# Designing a nanobody against a Salvia DRBM domain-containing protein

The target is a DRBM domain-containing protein from Salvia: MLSQECRNPSPNFSNPTSSTVSVNSNNQSDFVKGSAKAYLHLLCTAKHWKQPLFECCNEEGPPHIKLFTFKVSILSEVGFVILESYSHARSTKKAAAEDAAEGALWCLKHMTI

The starting nanobody, numbered sequentially along its chain, is: QVQLQESGGGLVQAGDSLRLSCAASGRTSGIDAMGWFRQAPGKEREFVAASGRTTYYADSVKGRFTISRNNAKNTVYLQMNSLKPEDTAVYYCVALAGLSDDSDSYDLPSLYWGQGTQVTVSS

Structure prediction before any mutation:
């Protein structure tokens, strides 16, 4: 069956669903800041899915202030698309890729099967 | 509550081999996958390899690095052959734990990190 597209319903990615998962100790973190991509790699490994595929899919805005949108694709072992997540427009490719990963994690949490 | 301890890092010459180990302790029965990331000076932490039901490698290390696991010891290994100066980094062990097959479970698994072990490859 065809893929499901996901977007994080919180368009302001400054904090609410980001990799800043609450850490209650100084030595503990479920995420290092900016670690949603790492989490997806391990989750896909544990699920026996292909490694997540990140692509820049849009550049927009004035020549001096470009914004980037990234897509992450989560594929089954055999290559069927399980979901795709698009970032919000972000000022760097790094931030866009991380934002796309955060959206994918949000979607996977709410798609528990 | 999983703790990860890396070992095996060091200073080597280009072309040499090293083997990293990472032992997990604590509540290890729930570990679903283990792997390695690395961070070179001034760069982002990047994926190297991971092992669950099967293994995955970053393109930059395929054919040179091999990940393996001893599940009875909750230990993951990274055999690094044909090392290059570009492989110089702090190598971090990682584990994902708490994945549930139960459809009534809404808790996501947790990702745990080790403290890192330095690998330096001189030309």

All structures and binding outcomes here are computational predictions, and none comes from an assay.

## CDR2 and CDR3

What does A50H, in the binder's CDR2, do?

Predicted affinity falls. The alanine rests against T45 on a target helix, while the histidine variant cannot be placed reliably. A ring may need more room than this spot offers, and the swap is dropped.

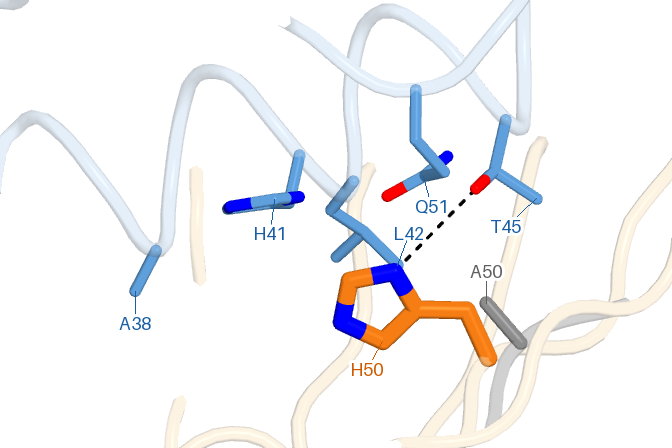
A50H, with the old side chain in gray, the new one in orange, and target residues including H41, L42 and T45 in blue. Throughout, dashed lines are the polar contacts of just the one model drawn; a bond that most other predictions lack is treated as absent in the text.

How does P109F fare in CDR3?

It scores far below the starting design. The proline lies against target Y39 and hydrogen-bonds to it through the backbone. With phenylalanine, no dependable binding arrangement emerges. The rigid aromatic side chain may fit poorly here, though no contacts confirm this.

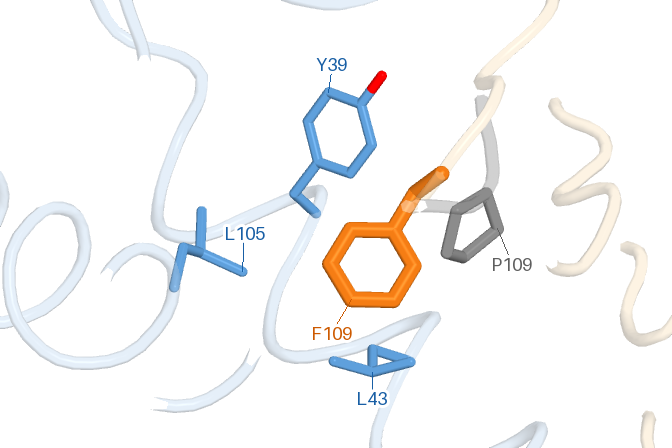
P109F beside target Y39, L43 and L105.

What about V94Y, at the base of CDR3?

This trial underperforms the start badly in silico. Valine makes a nonpolar contact with target L42, whereas the tyrosine variant's placement is uncertain. A compact side chain probably suits the site better than a large ring with a polar tip.

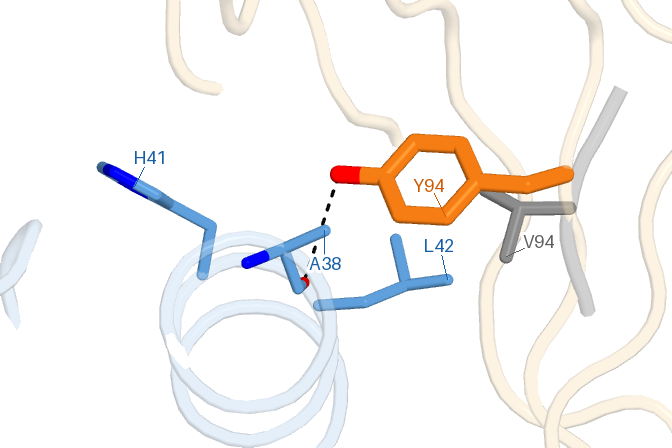
V94Y with target A38, H41 and L42.

What follows from L96T in CDR3?

Predicted affinity falls sharply. Leucine reaches target Y39, L42 and L43, a hydrophobic patch on the helix. Threonine is shorter and more polar, so it probably covers that patch poorly, and the variant has no convincing bound position.

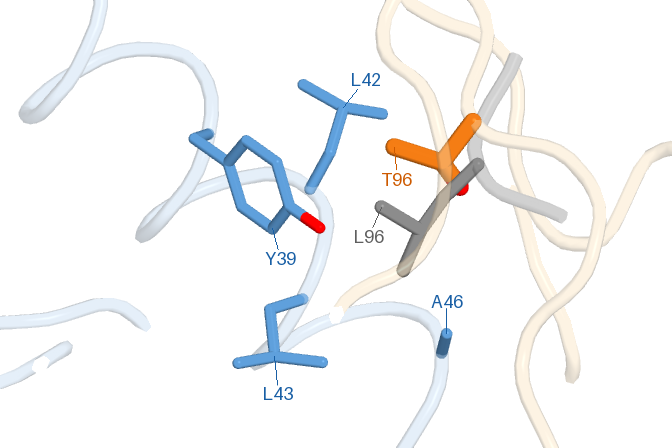
L96T with target Y39, L42, L43 and A46.

How do the CDR3 swaps S103H and P109I fare together?

The pair is inferior to the start by the score. Binder S103 grazes target T112 and I113, and histidine grazes only I113. Isoleucine keeps both of proline's interactions with target Y39.

Elsewhere, binder R53 gains a backbone hydrogen bond to target T45, and binder L99 and Y106 meet target L43 and K47, respectively. Binder L108 loses target K109, however, and binder W113 loses target V32. Neither swap can be blamed alone.

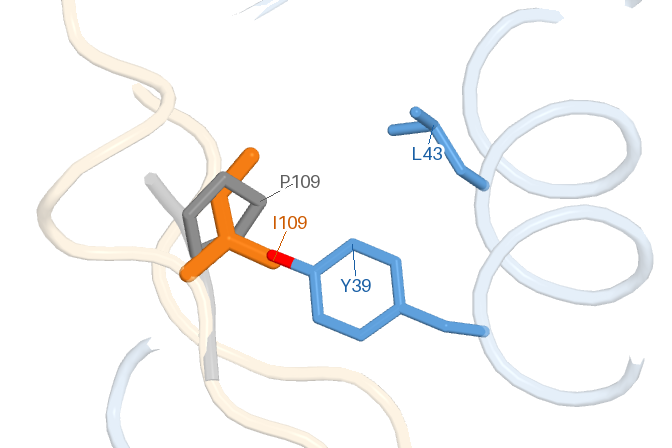
P109I next to target Y39 and L43.

What happens with A50R and S51I in CDR2?

The variant scores far below the start, which remains the best design so far. Binder A50 sits against target T45 and binder S51 just brushes it, but the new complex is too uncertain to interpret. Crowding at position 50 would fit both this trial and A50H, although S51I may contribute.

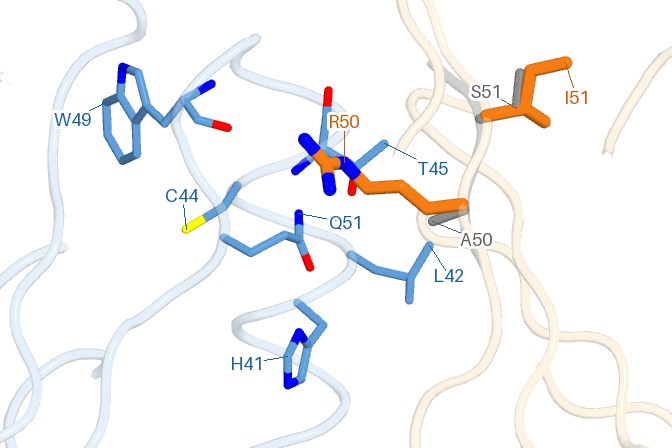
A50R and S51I, laid onto the earlier design's pose, with target residues including H41, T45 and W49.

And what of G52A with R53N, further along CDR2?

Predicted affinity rises, making this the best design so far. Glycine only skims target T45, whereas alanine settles against it. Arginine leans on target H48, while asparagine has no consistent partner in this model. In the framework, binder F47 gains target Q51 and binder W113 loses target V32.

The added methyl group may improve the fit to the helix, but the trial does not separate the swaps. Both are carried forward.

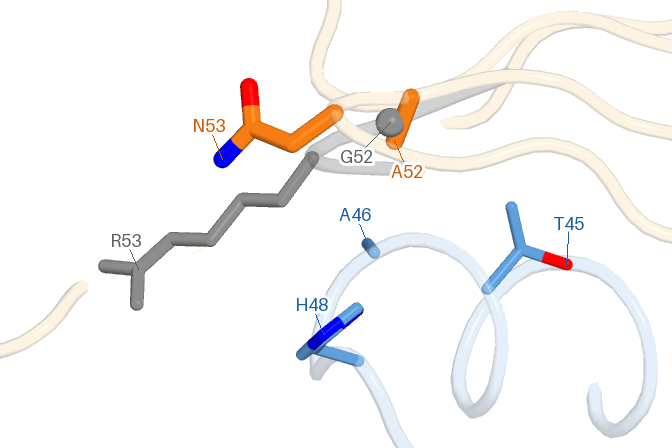
G52A and R53N with target T45, A46 and H48.

What does the neighboring CDR2 swap T54K do?

It outperforms the best design so far in silico and is kept. Threonine touches target H48 and hydrogen-bonds to it. The longer, positively charged lysine instead forms a salt bridge with E77 in a target loop. That pairing seems to outweigh what is given up, including the hydrogen bond from binder Y56 to the backbone of target W49.

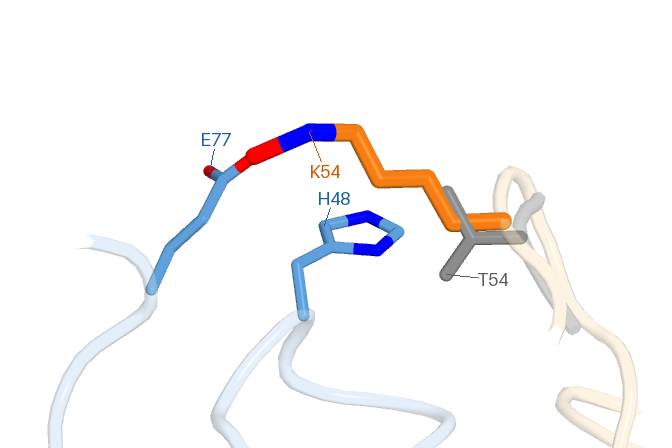
T54K with target H48 and E77.

Does L99V in CDR3 make a difference?

Predicted affinity is essentially unchanged, and leucine stays. By now binder L99 only grazes target L43, A46 and K47, and the shorter valine makes no lasting contact. There is apparently little to lose here.

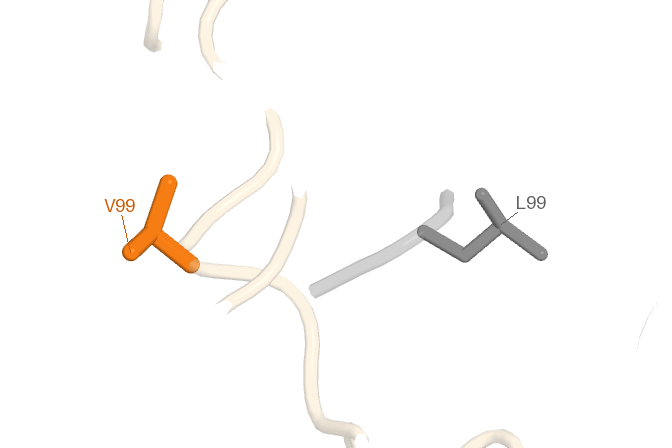
L99V, with the old binder laid onto the new pose and no target residue close enough to draw.

How does the design respond to Y56L in CDR2?

It is far inferior by the score to the best design so far. Tyrosine lies against target T45 and Q51, while the leucine variant cannot be positioned with confidence. A broad, flat ring probably suits this fairly polar surface better than a branched aliphatic side chain does.

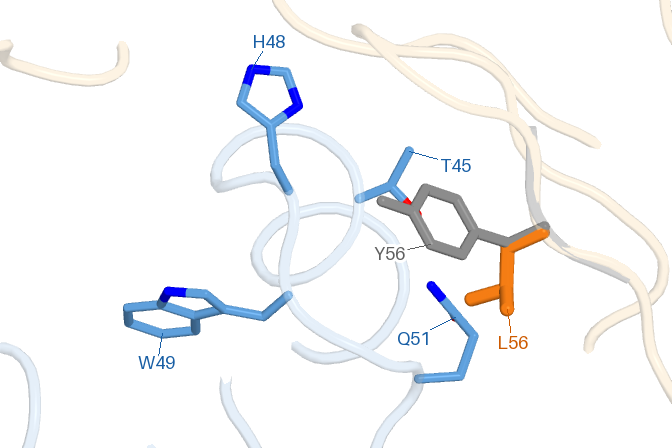
Y56L, laid onto the earlier design's pose, with target T45, H48, W49 and Q51.

## CDR1

What is the effect of A33L in CDR1?

Predicted affinity falls steeply, so alanine stays. It touches target T45 and A46, and leucine keeps both while adding target L42. But the nanobody shifts: binder A50 and A52 come away from target T45, and binder F47 from target Q51. The larger side chain appears to act as a wedge, gaining a local contact at its neighbors' expense.

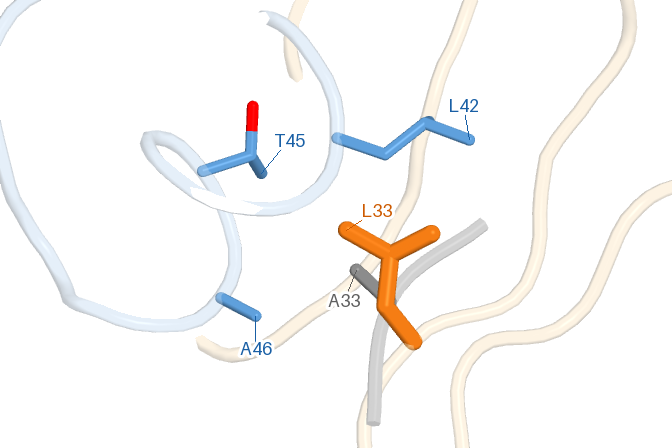
A33L with target L42, T45 and A46.

## Along the CDR3 loop

Does S105Q change anything?

It scores about level with the best design so far and is not kept. Neither serine nor glutamine engages the target consistently, which probably explains why these polar side chains fare alike.

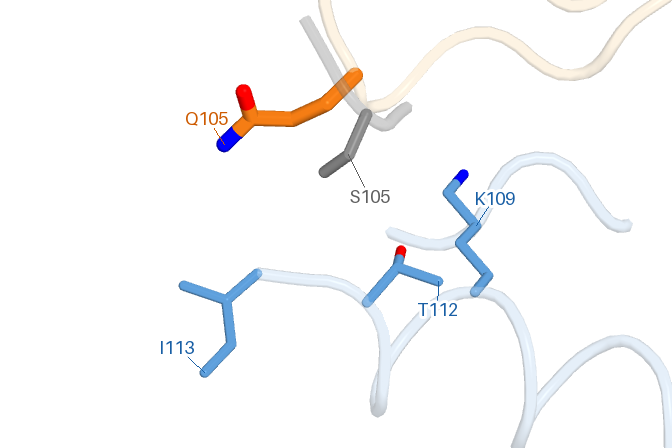
S105Q with target K109, T112 and I113.

Where does P109R lead?

It is superior by the score and becomes the best design so far. Proline's contact and backbone hydrogen bond with target Y39 give way to an arginine contact with target V32, and the nanobody shifts. Binder framework residues R45 and Y92 now meet target F31, and binder L99 meets target L43, while binder L108 leaves target K109.

The new arginine forms no salt bridge. The benefit may instead come from its long side chain and a freer backbone, which could let the framework reach more nonpolar surface.

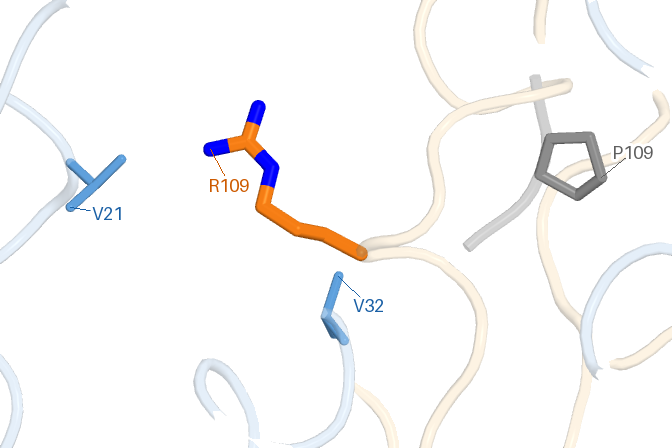
P109R with target V21 and V32, the old binder laid onto the new pose.

What comes of combining L96F with R109L?

The pair underperforms the best design so far by a wide margin in silico. The nanobody sits differently, with binder F96 against target A38 and H41 instead of Y39, L42 and L43. Binder R109 rests on target V32, but its leucine replacement merely brushes target K37. Either swap could drive the rearrangement, and neither is kept.

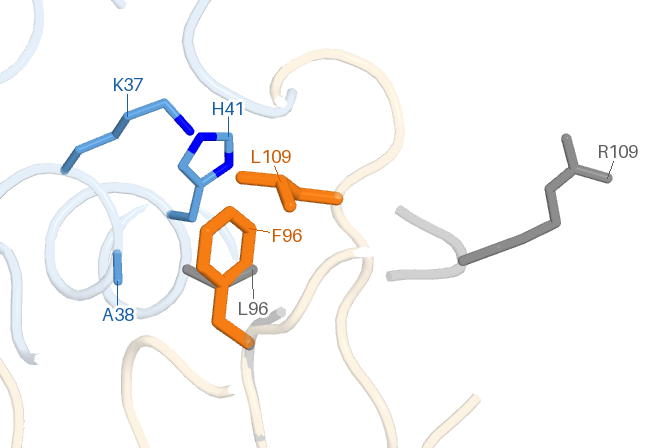
L96F and R109L with target K37, A38 and H41, the old binder laid onto the new pose.

How does L96A fare on its own?

It scores far below the best design so far. Alanine touches target A38 in place of leucine's hydrophobic patch. As the nanobody shifts, binder A33 loses target T45 and A46, and binder F37 loses target L42. This suggests that leucine also holds its neighbors in register.

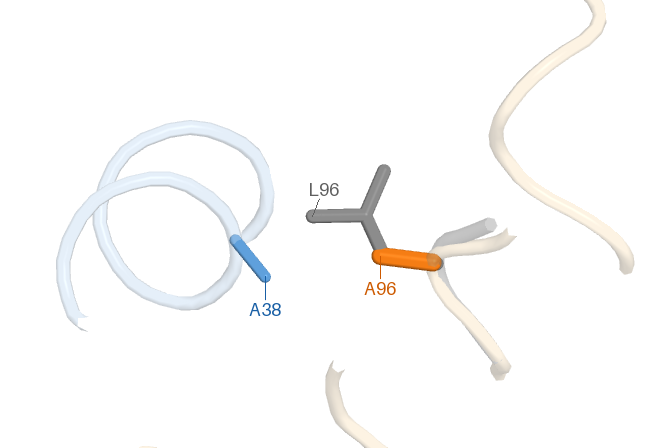
L96A with target A38, the old binder laid onto the new pose.

What does L96T do in the present design?

Predicted affinity again falls sharply, and leucine stays. Of target Y39, L42 and L43, threonine retains only L42, and the nanobody adopts a different arrangement. The need for leucine's shape and nonpolar surface seems to persist despite the swaps elsewhere.

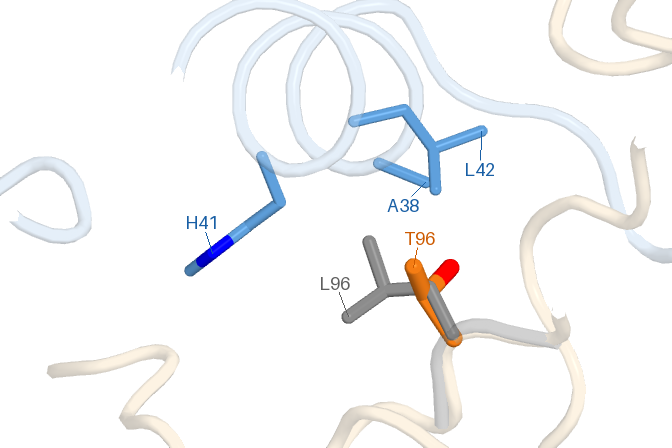
L96T with target A38, H41 and L42, the old binder laid onto the new pose.

## The whole interface

Which design is best overall?

The one carrying G52A, R53N, T54K and P109R scores far above the start, and its interface is predicted with confidence. Its sequence is: QVQLQESGGGLVQAGDSLRLSCAASGRTSGIDAMGWFRQAPGKEREFVAASANKTYYADSVKGRFTISRNNAKNTVYLQMNSLKPEDTAVYYCVALAGLSDDSDSYDLRSLYWGQGTQVTVSS

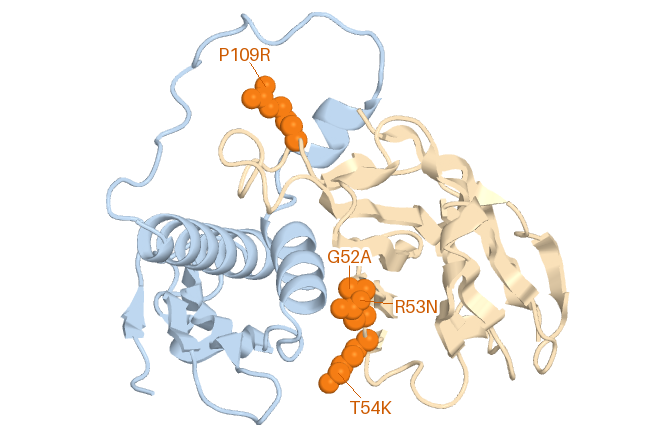
The final complex, target in pale blue and binder in pale orange, with the side chains from G52A, R53N, T54K and P109R as orange spheres.

What does this target want from a binder?

The predictions favor closely fitted nonpolar coverage of the target helix from A38 to A46. Binder L96 appears central, joined around target L42 by binder F37, V94 and L111. Near target T45, they favor small side chains at binder positions 33, 50 and 52, plus the ring of binder Y56.

Around that core, they favor binder K54 paired with target E77, and binder R109 against target V32, with the framework covering target F31. In the final model, binder N53 also hydrogen-bonds to target H48, binder Y106 and L108 add nonpolar contacts, and the backbones of binder L111 and W113 hydrogen-bond to target Q28.

The predictions argue against added bulk at binder positions 33, 50 and 94, leucine at 56, phenylalanine at 109, and every tested replacement of L96. They are largely indifferent to the conservative swaps tried at binder positions 99 and 105.